An arginine on a surface loop, with hydrophobic side chains and exposed backbone nearby, marks this site on a bacterial DUF1540 domain-containing protein. The binder is a helical miniprotein of 82 residues. Every structure and outcome here reflects how a prediction model sees the interface, and none comes from an experiment.

Target sequence: MKHIEIIMPQVKACTAQACGFNKDMGCHARAITVGDENNPGCDTFFAVPDISAHAKSVGRVSGVGACKVADCKFNDDYECMADEIIVGFNNTKASCQTYVHQ

Starting binder: HNEERRIALLKLRARQVIIKLYKMMKKYKSQAPHYNDLVDIVLEANSIDDLIEKLKEFIKENRDKLIPGYIEDLEDIIKFLQ

Predicted starting complex, target first:
């Protein structure tokens, strides 16, 4: 039986260098969740004092596992329909820069 | 088709479980290294029953590395899927 491939838009880049999953402006969380109180924050952001805990997880393709931002153009029932996203640091937190208010 | 509906339900449950897993990672920071492996389990599952079985196997194989609260939350995910 063929495996069901859950397709997620790739996280192309992430500038939140304080995140434990960030390496070389890339996200190495296998999946992120976007949405933090009706804004497009990366809720998977995870500050750790020791980045070596994530070194063994490097090489996984990161994608958007879920998006809770219902007013985004690309949101369809918790699924992101964009081809890819970029996470940037915007003032005080990591946020999806691909977000478009609908 | 029943197979397409089954796949759609599995995808919905996978998204729901991934949300629970990142919240658990933030709640139990010492367990954070398990996050990516657990998400792989979810994304590779063939059915909800397969996902349940793989999660049970993860708990069994890693029990000595998991703290009790993390085990309880994983078991709650299994209940959620049932």
């Amino acid at each position: 039986m063929k495996h069901i491939e859950i397709i997620m838009p790739q996280v192309k880049a992430c500038t939140a260098q304080a995140c434990g999953f960030n390496k070389d402006m890339g996200c190495h969380a296998r999946a992120i969740t976007v949405g933090d109180e009706n804004n497009p924050g990366c809720d998977t952001f995870f500050a750790v004092p020791d980045i070596s805990a994530h070194a063994k997880s490097v090489g996984r393709v990161s994608g958007v596992g879920a998006c809770k931002v219902a007013d985004c153009k690309f949101n369809d029932d918790y699924e992101c329909m964009a081809d890819e996203i970029i996470v940037g640091f915007n003032n005080t937190k990591a946020s999806c820069q691909t977000y478009v208010h609908q | 088709h029943n197979e397409e509906r089954r796949i759609a339900l599995l995808k919905l449950r996978a998204r729901q479980v991934i949300i629970k897993l990142y919240k658990m990672m933030k709640k139990y920071k010492s367990q954070a290294p398990h996050y990516n492996d657990l998400v792989d389990i979810v994304l590779e599952a063939n059915s909800i029953d397969d996902l349940i079985e793989k999660l049970k196997e993860f708990i069994k194989e890693n029990r000595d590395k998991l703290i009790p609260g993390y085990i309880e939350d994983l078991e709650d995910i299994i209940k959620f899927l049932q």

That arginine is the target's Arg30, and the binder approaches the site with helices 1 and 2. Each variant alters the best binder so far, called the incumbent, and is compared with it.

## Variant 1: position 36

Q: What does p.Asn36Asp, in binder helix 2, do to the starting design?

A: It is expected to reduce affinity. Asn36 hydrogen-bonds to the backbone of target His28 and Arg30 and rests against Ala29 and Arg30. With Asp, the model cannot place the binder reliably. Asp is similar in shape but charged, and it lacks the amide that can donate hydrogen bonds to backbone carbonyls, a plausible cause. The start remains the incumbent.

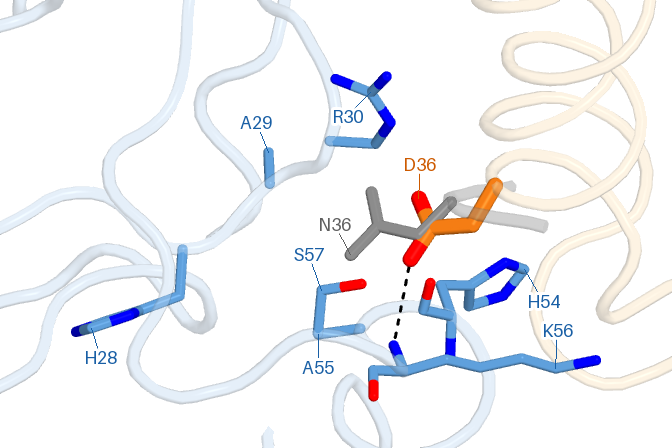
The p.Asn36Asp change near target His28, Ala29 and Arg30, with the old side chain gray, the new one orange and target residues blue. Here and below, any dashes link polar atoms that lie close in one sampled model; only those that persist from model to model count as bonds in the text.

## Variant 2: positions 25 and 44

Q: How do p.Met25Leu in helix 1 and p.Glu44Asn in helix 2 fare together?

A: The pair is inferior by the score and is dropped. Binder Met25 lies against target Phe21 and Phe46, while the main chain of binder Glu44 hydrogen-bonds to target His3. The variant's placement is too uncertain to show new contacts. Branched Leu may fit the aromatic rings less well than flexible Met, but either change could be responsible.

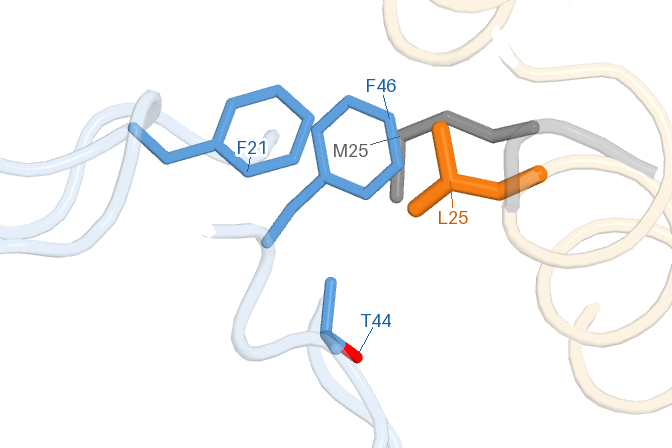
The p.Met25Leu change beside target Phe21, Thr44 and Phe46.

## Variant 3: positions 10, 22 and 32

Q: What follows from p.Leu10Phe and p.Tyr22Met in helix 1, with p.Ala32Val in helix 2?

A: This combination is predicted to boost binding. Binder Leu10 only grazes target Ile4, whereas Phe10 covers Ile4 and Ile6. Met22 gives up the tyrosine's hydrogen bonds to target Asp43 and Lys68 but stays against Thr33, Asp43 and Thr44. Val32 meets target Phe46, as Ala did.

Elsewhere, binder Arg15 gains hydrogen bonds to the backbone of target Ile7 and Gly65, Leu12 reaches target Tyr78, and Tyr35 leaves target Thr44. Helix 1 may be seating better, though no single change can claim the credit. All three enter the incumbent.

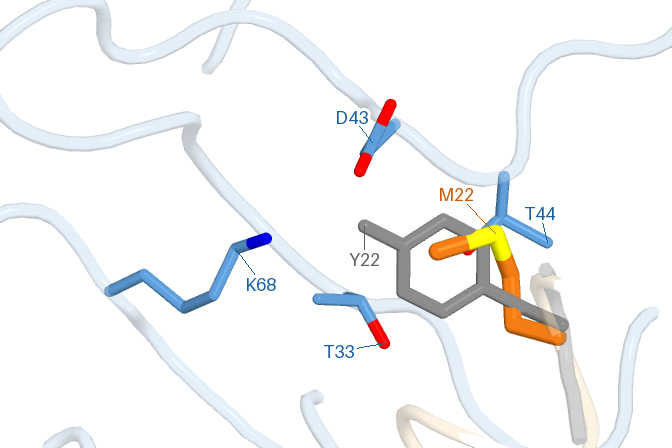
The p.Tyr22Met change among target Thr33, Asp43, Thr44 and Lys68.

## Variant 4: positions 33 and 34

Q: What is the effect of p.Pro33Ile and p.His34Phe, early in helix 2?

A: They are predicted to be harmless, with no real gain. Ile33 leans on target His54, which Pro33 merely brushes, and position 34 has no lasting target contact as either residue. Binder Asn46 loses its hydrogen bond to the backbone of target Ile4. Extra hydrophobic surface at this edge seems to buy little, and the incumbent stands.

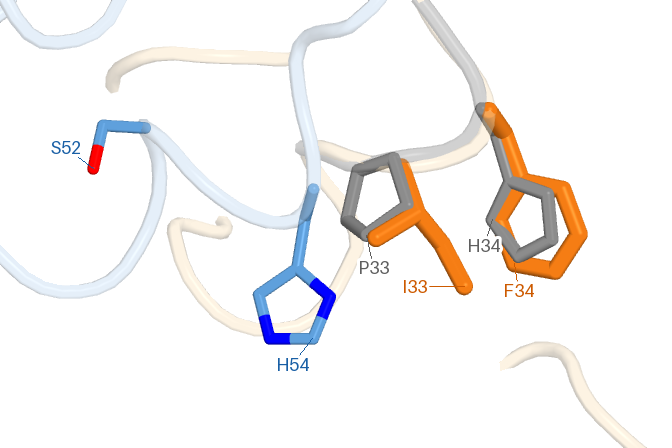
The p.Pro33Ile and p.His34Phe changes near target Ser52 and His54.

## Variant 5: positions 35, 36 and 40

Q: How does helix 2 respond to p.Tyr35Phe, p.Asn36Met and p.Asp40Ile?

A: The trio is predicted to diminish binding. Phe35 lacks the hydroxyl with which Tyr35 bonds to the backbone of target Ala31, and it also leaves target Phe21. Met36 touches target Ala29 and Ala55 but makes no hydrogen bonds to the backbone of His28 and Arg30. Ile40 forfeits the salt bridges to target Arg30 and Arg60.

Scattered new packing, such as binder Met22 on target Ile32, evidently does not compensate. This stretch appears to need polar partners, although the losses cannot be weighed separately. None is kept.

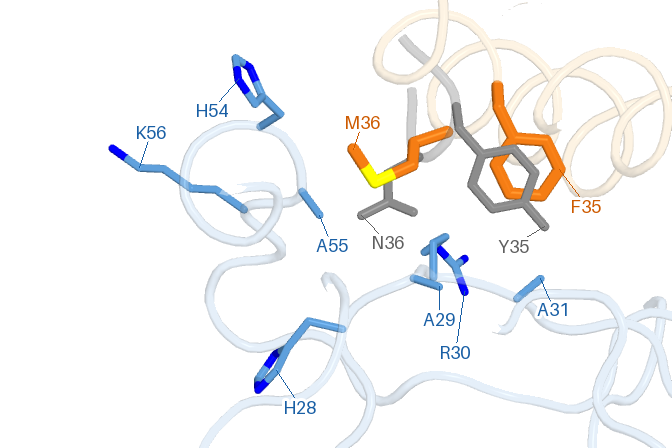
The p.Asn36Met and p.Tyr35Phe changes along target His28, Ala29, Arg30 and Ala31.

## Variant 6: positions 7, 26 and 29

Q: What comes of p.Ile7Met and p.Lys26Gln in helix 1, plus p.Lys29Arg in helix 2?

A: Together they are predicted to be harmful, so the incumbent stays. Met7 touches target Ile4 as Ile did, and Arg29 sits more firmly on target Phe46 than Lys did. Gln26 preserves the hydrogen bonds to the backbone of target Asp43 and Phe45, but a neutral amide cannot keep the lysine's salt bridge with Asp43. That lost charge is the likeliest explanation, though it is not tested alone.

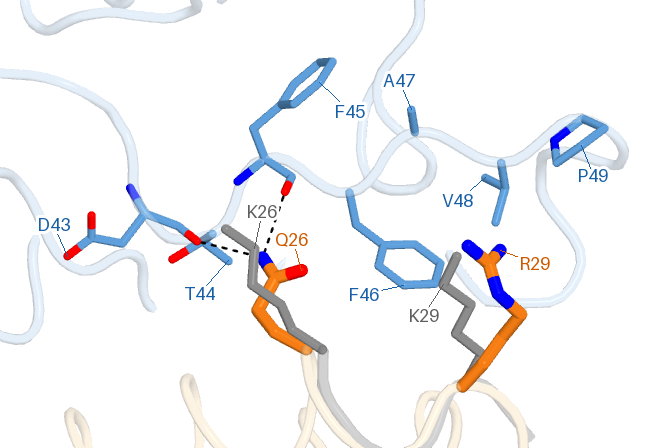
The p.Lys26Gln and p.Lys29Arg changes near target Asp43, Phe45, Phe46 and Val48.

## Variant 7: positions 25, 39 and 43

Q: Where do p.Met25Val in helix 1 and p.Val39Ile and p.Leu43Tyr in helix 2 leave the design?

A: They are expected to reduce affinity sharply and are discarded. Val25 still meets target Phe21 and Phe46, and Ile39 adds target Ala31 to its contact with Arg30. Tyr43 keeps target Met8 and Arg30 but loses Ile6. Binder Lys26 also loses its bond to the backbone of target Phe45, and binder Asp40 no longer nestles against Arg30.

Larger side chains may crowd the arginine, and Val is a poorer helix former than Met. The contacts alone do not account for so large a drop.

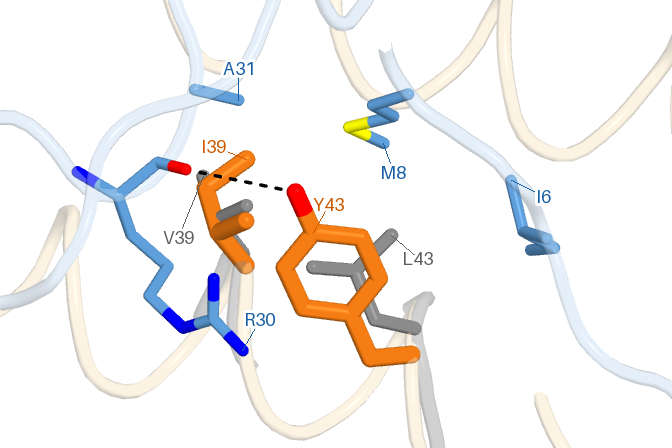
The p.Leu43Tyr and p.Val39Ile changes against target Ile6, Met8, Arg30 and Ala31.

## Variant 8: positions 14 and 26

Q: What happens with p.Ala14Met and p.Lys26Ala, both in helix 1?

A: Binding is predicted to diminish, and neither is retained. Met14 makes fuller contact with target Ile6. Ala26, however, is too short and nonpolar to keep the salt bridge to target Asp43 or the hydrogen bonds to the backbone of Asp43 and Phase45's position in the same loop. Binder Met25 shifts from target Phe46 to Thr44, and binder Arg15 and Asn46 lose bonds to the backbone of target Ile7 and Ile4, respectively. With variant 6, this suggests that Lys26 matters.

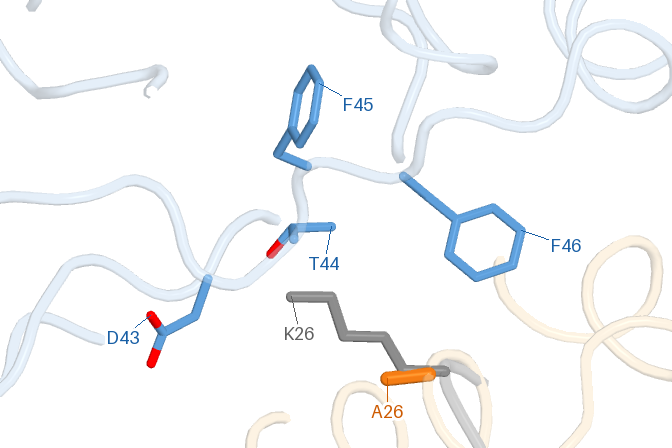
The p.Lys26Ala change beside target Asp43, Thr44, Phe45 and Phe46.

## Variant 9: positions 19 and 37

Q: How do p.Ile19Gln in helix 1 and p.Asp37Ser in helix 2 compare with the incumbent?

A: By the score they are inferior, so both are set aside. Binder Ile19 spans target Ala66, Lys68 and Tyr78, while polar Gln retains only Lys68. Ser37 loses the aspartate's salt bridge to target Arg60. Binder Arg15 and Ile18 also lose their holds on target Ile7 and Gly65, respectively. The cost could lie in hydrophobic packing, charge pairing or both.

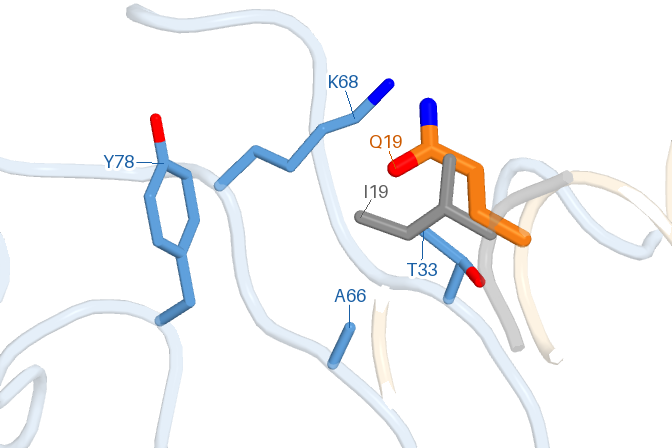
The p.Ile19Gln change near target Ala66, Lys68 and Tyr78.

## Variant 10: positions 36, 39 and 46

Q: What results from p.Asn36Ile and p.Val39Phe in helix 2, with p.Asn46Ser in the following loop?

A: The set is predicted to be harmful and is not adopted. Ile36 touches target His54 and abandons the backbone of His28 and Arg30. Phe39 reaches target Ala31 as well as Arg30, while binder Asp40 loses its salt bridge to target Arg60. Shorter Ser46 gives up the hydrogen bonds to target His3 and the Ile4 backbone. Again, added bulk does not seem to make up for lost polar contacts.

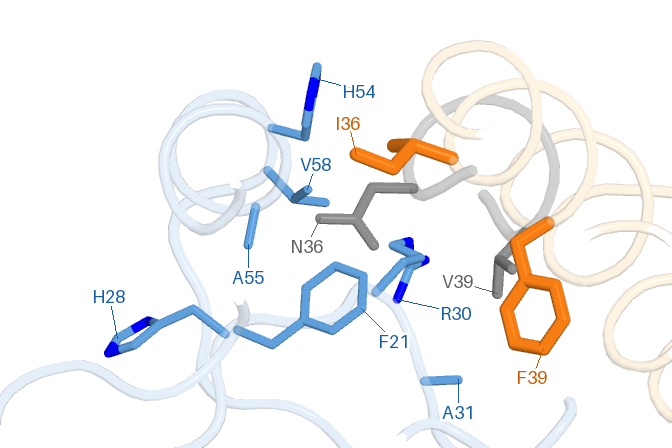
The p.Asn36Ile and p.Val39Phe changes around target His28, Arg30, Ala31 and His54.

## Variant 11: position 32

Q: What does p.Val32Leu do by itself in helix 2?

A: It is expected to leave affinity about the same. The longer Leu reaches target Phe21 in addition to Phe46, and binder Lys26 gains contact with target Thr44. The aromatic patch apparently accepts either aliphatic side chain without rewarding the extra reach. Val32 stays.

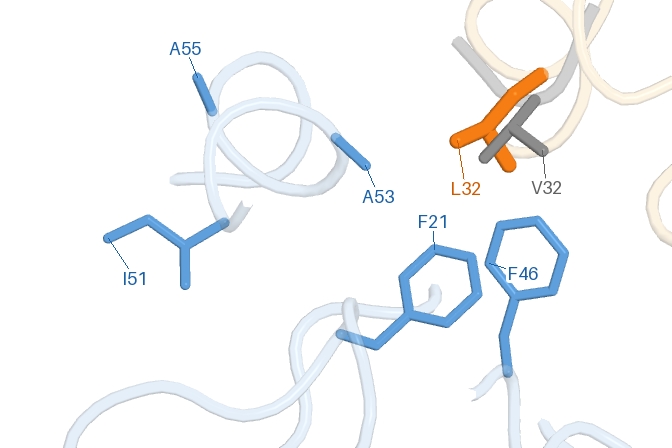
The p.Val32Leu change beside target Phe21 and Phe46.

## Variant 12: positions 36, 64 and 75

Q: What is the outcome of p.Asn36Gln in helix 2, p.Asp64Ser in helix 3 and p.Glu75Lys in helix 4?

A: They are expected to enhance affinity, and this variant becomes the incumbent. Gln36 keeps the hydrogen bonds to the backbone of target His28 and Arg30 and adds one to Ser57, though it no longer touches Arg60. Binder Lys11 also reaches target Ile6.

Unlike Asp, Met and Ile, Gln preserves the side-chain amide, which probably explains why it suits this spot. Positions 64 and 75 have no persistent target contact, but their changes make the binder more positive and may contribute.

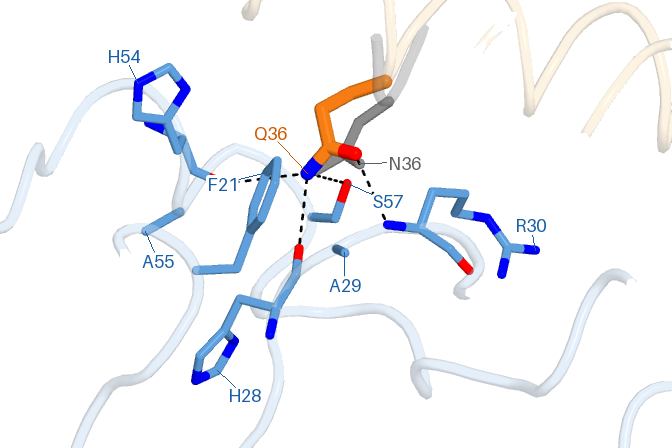
The p.Asn36Gln change near target His28, Ala29, Arg30 and Ser57.

## Variant 13: position 1

Q: How does p.His1Asn, at the binder's amino terminus, fare?

A: It is superior by the score and joins the incumbent. Neither residue holds a contact with the target, so the interface does not explain the gain.

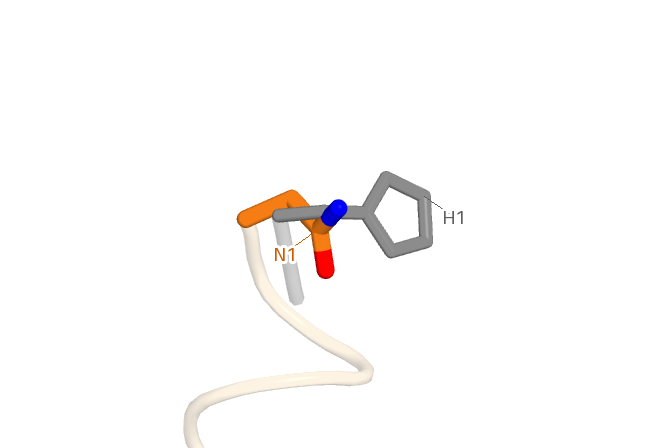
The p.His1Asn change, with no target residue near enough to draw.

## Variant 14: positions 33, 54 and 66

Q: What about p.Pro33Ile in helix 2, p.Lys54Arg in helix 3 and p.Leu66Met in a loop?

A: The three are predicted to be harmless but no help, and the incumbent holds. Ile33 again meets target His54, and binder Lys29 gains target Phe46. Binder positions 54 and 66 form no lasting target contacts before or after. As in variant 4, reaching His54 brings no evident reward.

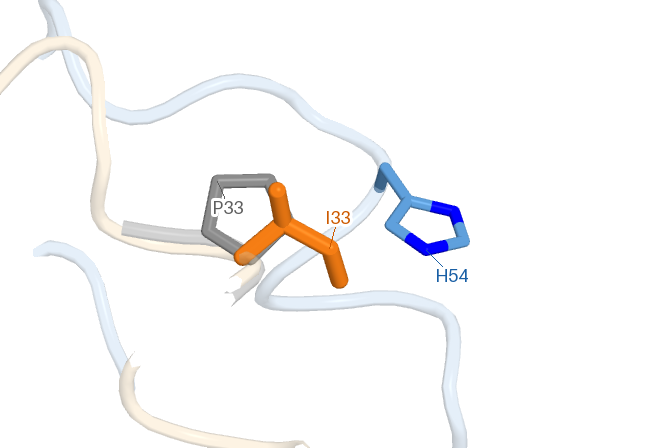
The p.Pro33Ile change next to target His54.

## Variant 15: positions 24 and 41

Q: What do p.Met24Leu in helix 1 and p.Ile41Val in helix 2 bring?

A: This pair is predicted to be helpful and is carried forward. Neither position engages the target consistently. Nearby, binder Lys26 gains contact with target Thr44, and binder Leu43 loses contact with target Arg30. A subtle adjustment of the helices is possible, but the contacts give no clear reason.

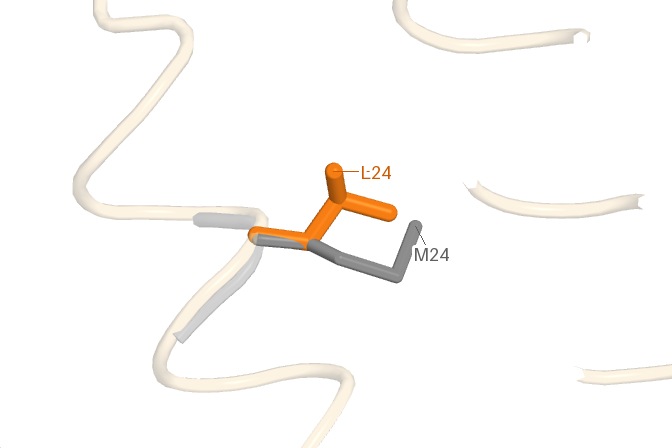
The p.Met24Leu change, with no target residue close enough to show.

## Variant 16: positions 10 and 29

Q: What is the effect of p.Phe10Ser in helix 1 and p.Lys29Arg in helix 2?

A: Predicted binding is essentially unchanged, so the incumbent stays. Small Ser10 only skims target Ile4, which binder Ile7 also releases. Arg29 lies against target Val48, as Lys does. Binder Arg15 gains target Ile6, and binder Asn46 trades its hydrogen bonds to target His3 and Ile4 for one between its own backbone and that of Ile4. The Phe10 ring thus seems dispensable in this setting.

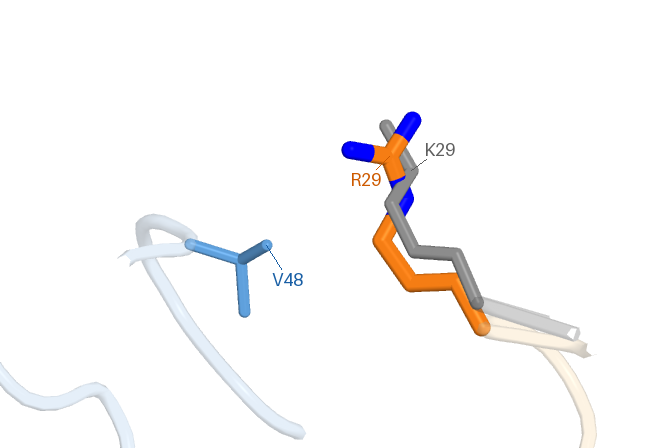
The p.Lys29Arg change beside target Val48.

## The resulting design

The best design overall is variant 15, which is far superior to the start by the score and has a confidently predicted interface. It carries p.His1Asn, p.Leu10Phe, p.Tyr22Met, p.Met24Leu, p.Ala32Val, p.Asn36Gln, p.Ile41Val, p.Asp64Ser and p.Glu75Lys.

Final binder: NNEERRIALFKLRARQVIIKLMKLMKKYKSQVPHYQDLVDVVLEANSIDDLIEKLKEFIKENRSKLIPGYIEDLKDIIKFLQ

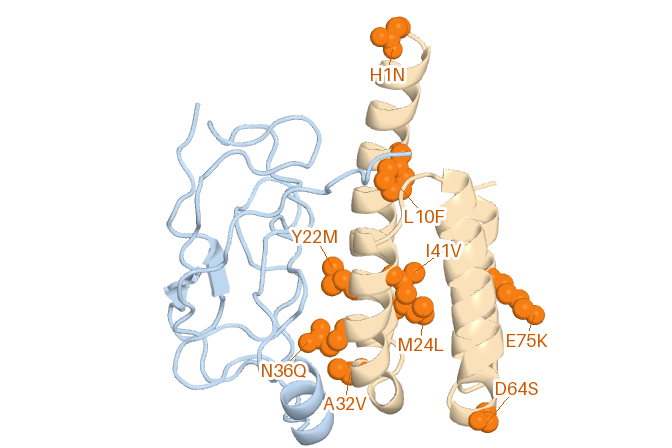
The whole final complex, with the target pale blue, the binder pale orange and side chains that differ from the start as orange spheres.

## What this target wants

Around the target's Arg30, the predictions favor polar partners: an amide at binder position 36 for the exposed backbone, Tyr35 for the backbone of Ala31, and Asp40 for Arg30 and Arg60. They also favor keeping binder Lys26 at the target's Asp43 loop and Asp37 near its basic residues. Binder Arg15, never varied, pairs with target Glu79 and bonds to the backbone of Ile7 and Gly65.

Between these anchors, the preferred designs use moderately sized hydrophobic side chains. Binder Ile19 covers target Ala66, Met22 lies on Thr33 and Thr44, Met25 and Val32 (or Leu) meet Phe21 and Phe46, and Leu43 meets Ile6 and Met8. Binder positions 10, 29, 33 and 34 look tolerant.

The predictions argue most directly against Asp at binder position 36. Less certainly, because the changes come in groups, they disfavor replacing polar anchors with hydrophobic residues, removing the charge at 26, making 19 polar, branching at 25 and adding bulk at 39 or 43.